Q: The target is shikimate kinase from Planctomycetia.

Target sequence: MTRATLGSVPRLVLMGLRCAGKSTVARLLAERTGLGWEDLDDRTAQLMGVPSAGEGIVRQGLAAFRDAESRSLRQALEGPGGAAIVALGGGTPTAPGAAGLLRSARAAQGPGRAVVVYLHAPAWVLAARMRAGGAAGRPALLNDPGRSAADEVSQLYEQRDGLYRELADAVVEVGDAQQGRILSAVTAAWGIG

Starting minibinder sequence: MSEEELREFAEFYNEEMSEEQKERFFEQWKQILALTDDENPEELYALMVRPFKAKVLEEIRAQ

Predicted starting complex, target first:
């Protein structure tokens, strides 16, 4: 067999906050292994019939997005044709029923087993990365003193960090680590090499 | 989004939107950033701004 199949390795699930590098790590590991990968946000957008997950929130609202996100996760973990490597959205583990789906996949024996890796960086690192990306740095547009989207989103880190650590088989630090070390740590946790 | 469109929305935000409408805009922006990993935040911002402005205008006309 020229590439590994899902039945020969557990699924790798990458979780973490925005700017933790989940999609980059997923893509690079897919390239190294020849296995398929997906960004769960793309599956969620497809289920909602919209071009992007962000548009799903804008056009259909938060509740519809969270329900679609939960269905997307179930499909990715339990359905036929799920990718070997799945990068979650930044908030996926908090979607209705998602923590239970992740715990079940971790506990599974044989087909359907997943290894869940939390790509972690300190909140201030994630905030700095968000500011560098420009999204939260639109102060001239809003002119709303005392409000920073990057700071407020990174503060959700405190609310999520405990849950993500609980759900993970391994925590891999991505704040100041070089890419090669990150990939090696994730591969070691995954158990394929 | 052009710089001119961004400037026009900033004026609209400051001059036409109520505090409740401003809070809804910022909360939606935070939710998108917190829940999704879209790689083009400038395009996503434009995507949010245009329908939100249309909704606010609709609300103003209904008063």
């Amino acid at each position: 067999m020229t590439r590994a199949t899902l039945g020969s390795v557990p699924r790798l699930v990458l979780m973490g906050l925005r700017c933790a590098g989940k999609s980059t790590v997923a893509r690079l590991l897919a390239e190294r292994t020849g296995l398929g990968w997906e960004d769960l946000d793309d599956r969620t957008a497809q289920l909602m019939g919209v071009p992007s997950a962000g548009e799903g929130i804008v056009r259909q609202g938060l509740a519809a997005f969270r329900d679609a996100e939960s269905r997307s996760l179930r499909q990715a973990l339990e359905g036929p044709g799920g990718a070997a490597i799945v990068a979650l959205g930044g908030g996926t583990p908090t979607a209705p029923g998602a923590a239970g789906l992740l715990r079940s996949a971790r506990a599974a024996q044989g087909p359907g087993r997943a290894v869940v890796v939390y790509l972690h960086a300190p909140a201030w690192v994630l905030a700095a990365r968000m500011r560098a990306g420009g999204a939260a740095g639109r102060p001239a547009l809003l002119n709303d003193p005392g409000r920073s989207a990057a700071d407020e989103v990174s503060q959700l880190y405190e609310q999520r960090d405990g849950l993500y650590r609980e759900l993970a088989d391994a925590v891999v630090e991505v704040g100041d680590a070089q890419q090669g070390r990150i990939l090696s740590a994730v591969t070691a946790a995954w158990g394929i090499g | 989004m052009s710089e001119e469109e961004l400037r026009e929305f900033a004026e609209f935000y400051n001059e036409e939107m109520s505090e409740e409408q401003k809070e809804r805009f910022f909360e939606q922006w935070k939710q998108i950033l917190a829940l999704t990993d879209d790689e083009n935040p400038e395009e996503l911002y434009a995507l949010m701004v245009r329908p939100f402005k249309a909704k606010v205008l609709e609300e103003i006309r209904a008063q």

A: Every structure and outcome here is predicted, and none rests on a binding measurement.

Q: The first round makes the binder swaps L6F/F9W/W29A/L35F. What happens?

A: Binder Leu6 lies against target Arg138 and Leu141, Phe9 has no steady partner, and Trp29 meets target Ala135. Binder Leu35 sits among target Ile57, Phe65 and Arg66, with backbone hydrogen bonds to Gly90 and Gly91. Together, the swaps are predicted to destabilize the complex severely. The binder cannot be placed reliably, so contacts cannot explain the loss or single out a swap. The starting design remains the parent sequence.

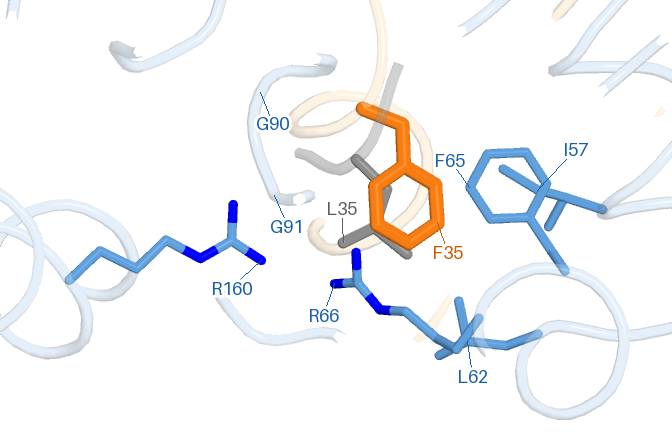
The L35F site near target Ile57, Phe65 and Arg66, with the old side chain gray, the new one orange and target residues blue. In every panel, a dashed line is a polar contact in that particular model; the discussion ignores those that don't recur across predictions.

Q: What about E23K/K30A/L35D/D37N?

A: In the binder's second helix, Glu23 has no steady contact, Lys30 forms a salt bridge with target Glu152, and Leu35 sits as before. Asp37, in the following loop, pairs with target Lys22 but lies close to the like-charged Asp41. Predicted affinity rises, and this becomes the parent sequence.

Binder Asp35 forms salt bridges with target Arg66 and Arg160. Binder Asn37 hydrogen-bonds to target Lys22, Asp39 and the Leu88 backbone. Binder Lys23 grazes target Arg147, while Ala30 still touches target Glu152. Pairing the arginines and removing repulsion near target Asp41 probably help, though no swap is tested alone.

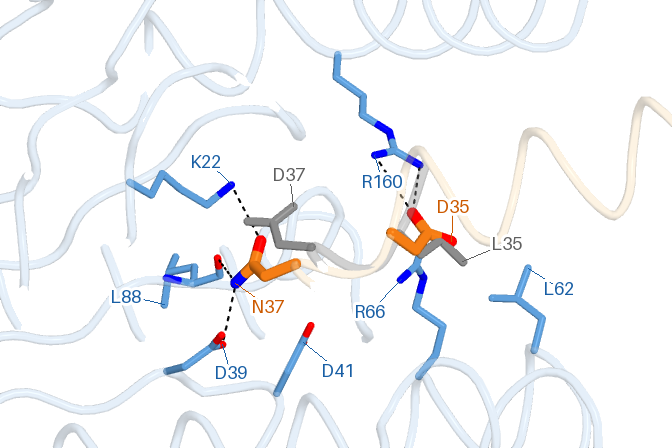
L35D/D37N with target Lys22, Asp39, Asp41, Arg66 and Arg160.

Q: How does K23R compare?

A: Binder Lys23 only brushes target Arg147, and the swap leaves predicted affinity about level. Arginine makes the same glancing contact, suggesting that either positive side chain contributes little here. Lys23 stays.

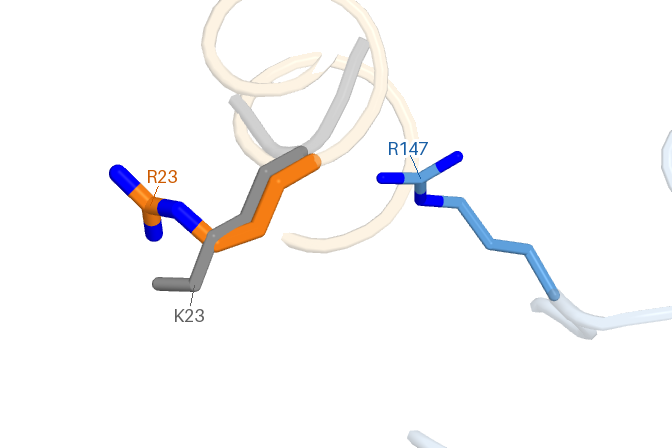
K23R beside target Arg147.

Q: And E19D, in the same helix?

A: Binder Glu19 holds target Arg147 through a salt bridge and a backbone hydrogen bond. The complex is predicted to be about as stable with the swap. Aspartate keeps both interactions, so the shorter acid apparently reaches well enough. The parent sequence is unchanged.

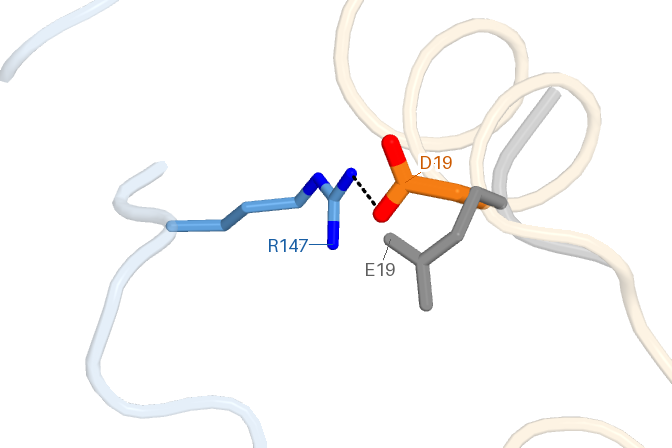
E19D beside target Arg147.

Q: What does W29R do?

A: Binder Trp29 hydrogen-bonds to the backbone of target Ala135 and rests against Ala149. The swap is expected to reduce affinity and is dropped. Arginine only skims target Ala135 and Glu152, and binder Tyr13 loses its hold on target Asp144. A flexible, charged chain probably fills this space less well than a broad ring.

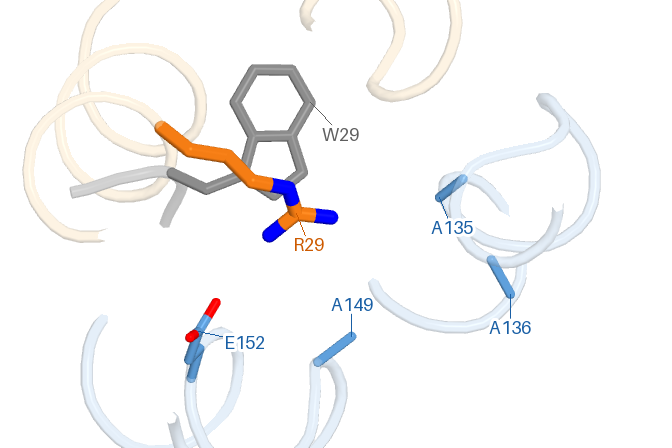
W29R among target Ala135, Ala136, Ala149 and Glu152.

Q: How does F26Y fare?

A: Binder Phe26, also in the second helix, lies across target Leu142, Arg147, Ser148 and Ala149. Predicted affinity hardly moves. Tyrosine keeps those contacts and adds a hydrogen bond to the backbone of target Pro139, while binder Trp29 loses its interactions with target Ala135 and Ala149. The gain and loss may cancel, and Phe26 remains.

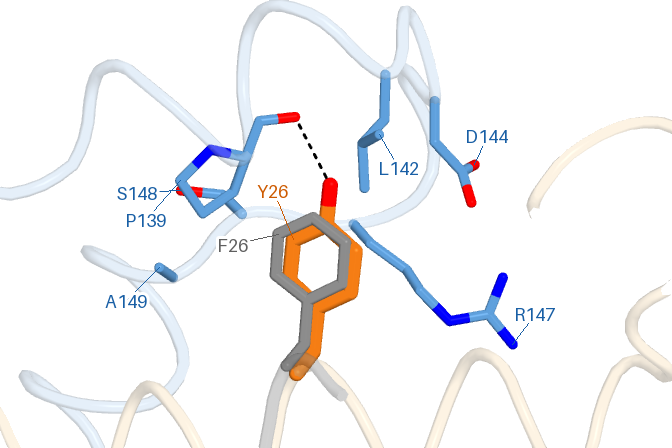
F26Y with target Pro139, Leu142, Arg147, Ser148 and Ala149.

Q: What comes of T36H, in the binder's loop?

A: Thr36 touches target Ala53 and hydrogen-bonds to target Arg18 through both its backbone and its side chain. Predicted affinity falls sharply, so threonine stays. Histidine keeps the backbone bond but loses the side-chain one, and leans on target Gly54 and Ile57. The site seems to suit a small hydroxyl-bearing residue better than a bulky ring.

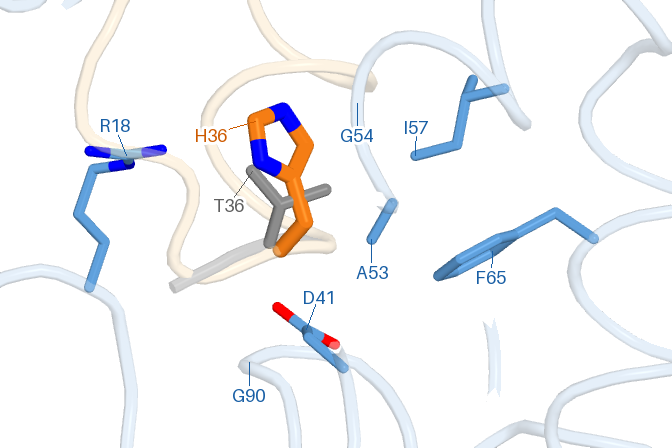
T36H with target Arg18, Ala53, Gly54 and Ile57.

Q: What is the result of E19Q?

A: This removes the charge that binder Glu19 pairs with target Arg147. No appreciable change in affinity is expected. Glutamine retains the backbone bond and replaces the salt bridge with a hydrogen bond, which suggests that a polar partner is enough. The parent sequence keeps Glu19.

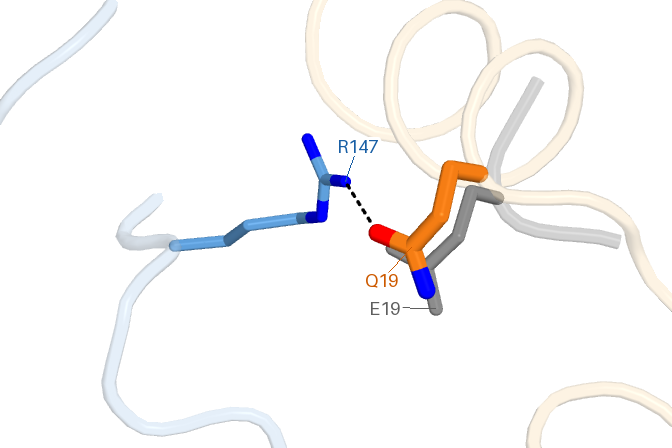
E19Q next to target Arg147.

Q: And the round with F26L?

A: Binder Phe26 spreads its ring over target Leu142 and the stretch from Arg147 to Ala149. Predicted affinity is about the same after the swap, which is not kept. Of those partners, leucine retains only Arg147, so the ring's wider coverage appears dispensable.

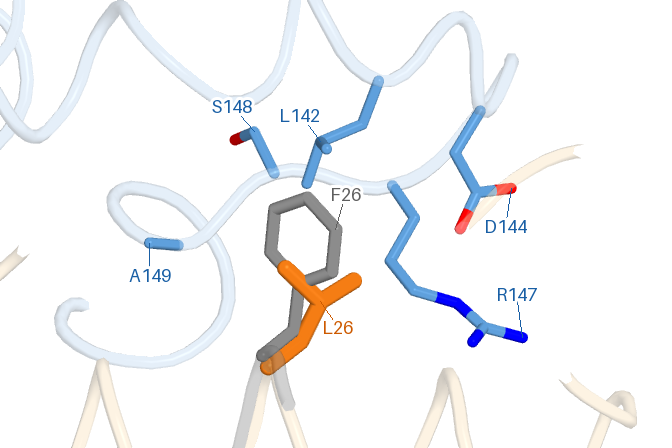
F26L with target Leu142, Arg147, Ser148 and Ala149.

Q: What about E42Q, in the binder's third helix?

A: In this parent sequence, Glu42 makes only faint contact with target Gly133, Gly134 and Arg138. The swap is predicted neither to stabilize nor to destabilize the complex noticeably. Glutamine gains a hydrogen bond to the backbone of target Gly134, perhaps worth little more than a bond to water. Glu42 is retained.

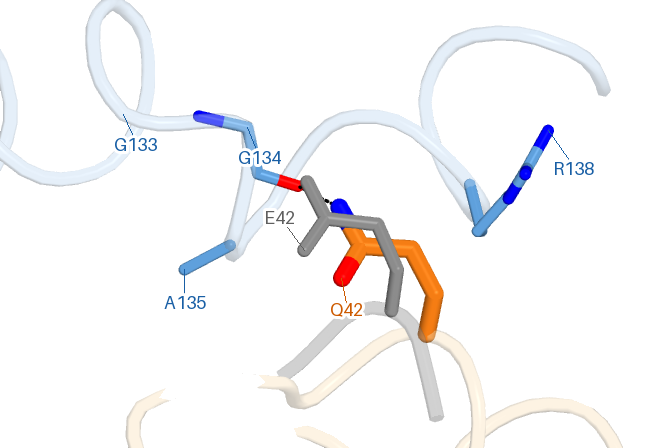
E42Q near target Gly133, Gly134 and Arg138.

Q: How does N14I turn out?

A: Asn14, in the binder's first helix, hydrogen-bonds to the backbone of target Leu142. The swap is predicted to destabilize the complex and is set aside. Isoleucine touches target Leu141, but its side chain cannot make that bond, and binder Leu6, Phe9 and Ala10 lose contacts with target Leu141 or Leu142. The asparagine may help position this helix.

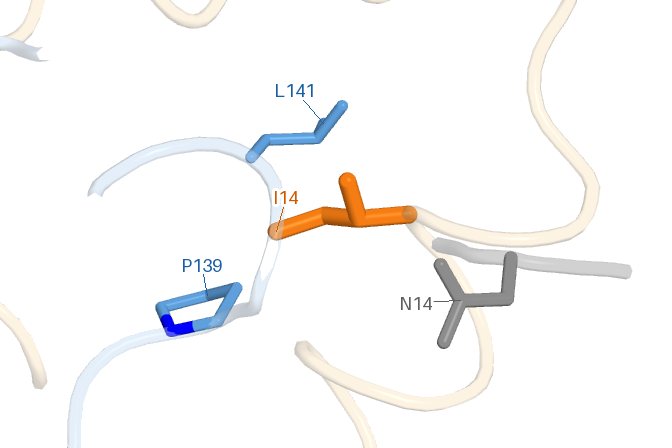
N14I near target Pro139 and Leu141, with the old binder laid onto the new pose.

Q: What follows from N37P?

A: Binder Asn37 hydrogen-bonds to target Lys22, Asp39 and the Leu88 backbone, and its own backbone bonds to target Asp41. The swap is expected to reduce affinity greatly. Proline still touches target Asp41 but makes none of those bonds, likely because it lacks both a polar side chain and a backbone NH. It may also constrain the loop. Asn37 stays.

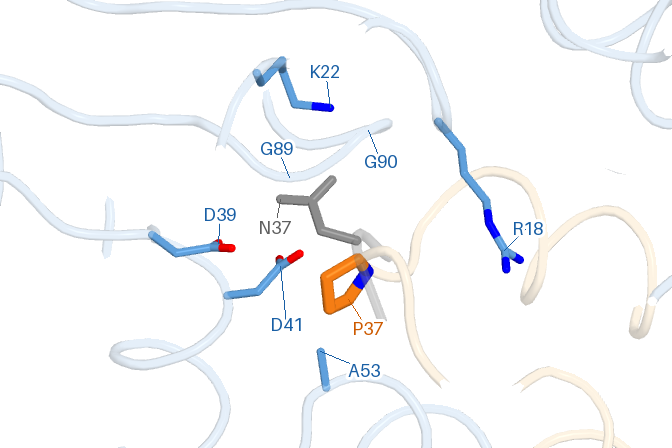
N37P with target Lys22, Asp39 and Asp41.

Q: What does M48F bring?

A: Met48, in the binder's third helix, just reaches target Val58. The swap is predicted to stabilize the complex and enters the parent sequence. Phenylalanine settles against that valine, and its rigid ring probably covers the nonpolar surface better. Binder Trp29 loses its hydrogen bond to target Ala135 here, suggesting that this bond is not essential.

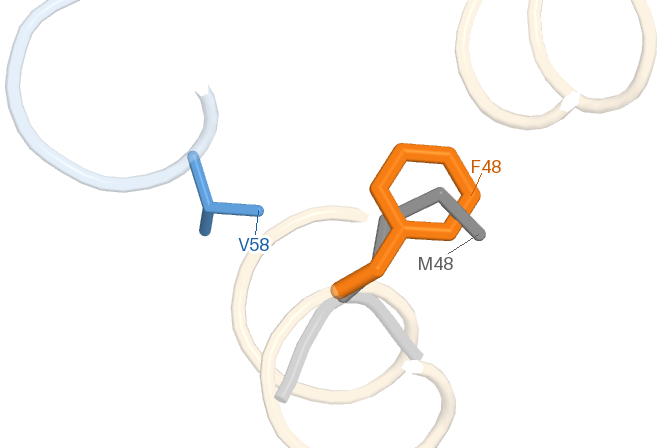
M48F beside target Val58.

Q: And P41L?

A: Pro41, near the start of the same binder helix, lightly touches target Ala135. With leucine, predicted affinity rises, and the swap is carried forward. Leu41 makes fuller contact with that alanine, while binder Asp38 gains a hydrogen bond to target Ser52 and binder Trp29 meets target Pro139. Longer nonpolar reach is a plausible reason, possibly aided by a freer backbone.

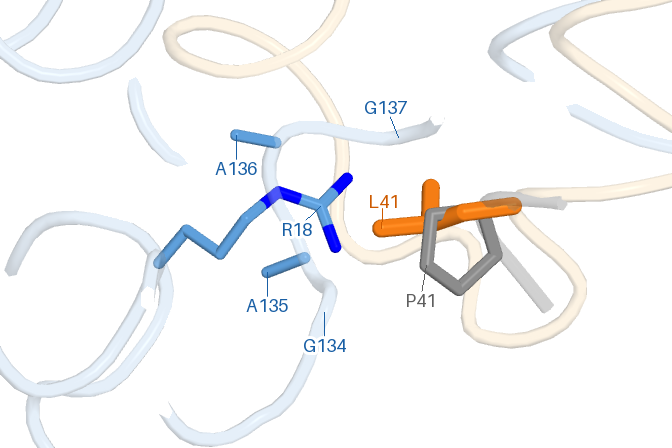
P41L with target Arg18, Gly134, Ala135 and Ala136.

Q: What happens with K23E/F26I/D35S/E42D?

A: Binder Lys23 grazes target Arg147, and Phe26 covers target Pro139, Leu142 and Arg147 to Ala149. Binder Asp35 forms salt bridges with target Arg66 and Arg160, as Glu42 now does with target Arg138. Predicted affinity falls, and the parent sequence stands.

Binder Glu23 has no steady partner, Ile26 keeps only target Ser148, and Asp42 preserves its salt bridge. Binder Ser35 hydrogen-bonds to target Arg66 but gives up the charge pairing, and binder Glu19 loses its bonds to target Arg147. The lost salt bridges may contribute, but the swaps' effects cannot be separated.

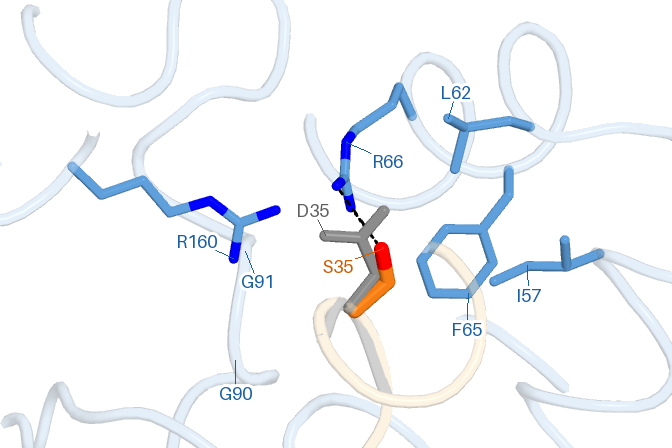
D35S with target Arg66, Gly90 and Arg160.

Q: How does P51V fare?

A: Pro51, in the binder's third helix, has only marginal contact with target Val58. The swap is expected to enhance affinity and is kept. Binder Val51 and Leu47 now rest against target Val58, and binder Leu44 reaches target Glu55. Valine probably adds nonpolar contact, and removing proline may let the helix sit more evenly.

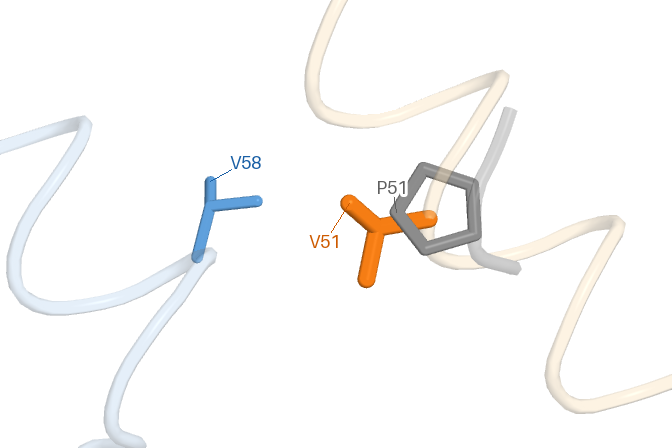
P51V beside target Val58.

Q: Which design is best overall?

A: It carries E23K/K30A/L35D/D37N/P41L/M48F/P51V. Its predicted affinity is far above that of the start, and its interface is modelled with confidence.

Final sequence: MSEEELREFAEFYNEEMSEEQKKRFFEQWAQILADTNDENLEELYALFVRVFKAKVLEEIRAQ

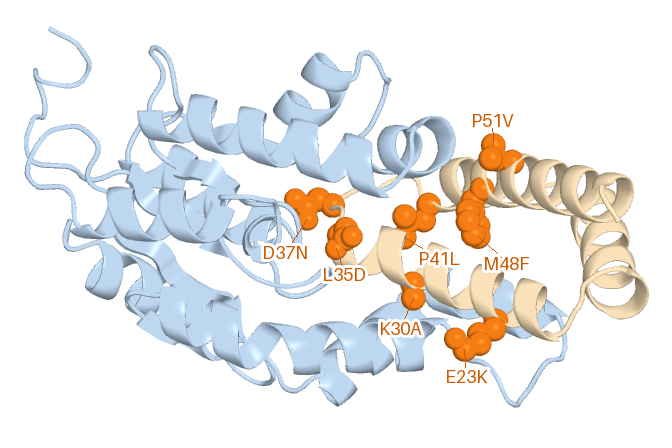
The whole final complex, with the target pale blue, the binder pale orange and side chains that differ from the start as orange spheres.

Q: What does this target want from a binder?

A: The predictions favor compact polar residues in and beside the binder's loop: Asp35 facing target Arg66 and Arg160, Thr36 bonding to target Arg18, and neutral Asn37 among target Lys22, Asp39 and Asp41. Support for Asp35 comes only from combined swaps.

In the binder's third helix they favor nonpolar side chains, with Leu41 on target Ala135, and Phe48 and Val51 on target Val58. They also favor keeping the large ring of binder Trp29 and the hydrogen-bonding amide of Asn14. Binder positions 19, 23, 26 and 42 tolerate the similar residues tried singly, and an added hydrogen bond at 26 or 42 brings no clear predicted gain.

The predictions argue against a bulky histidine at binder position 36, proline at 37, arginine at 29 and nonpolar isoleucine at 14.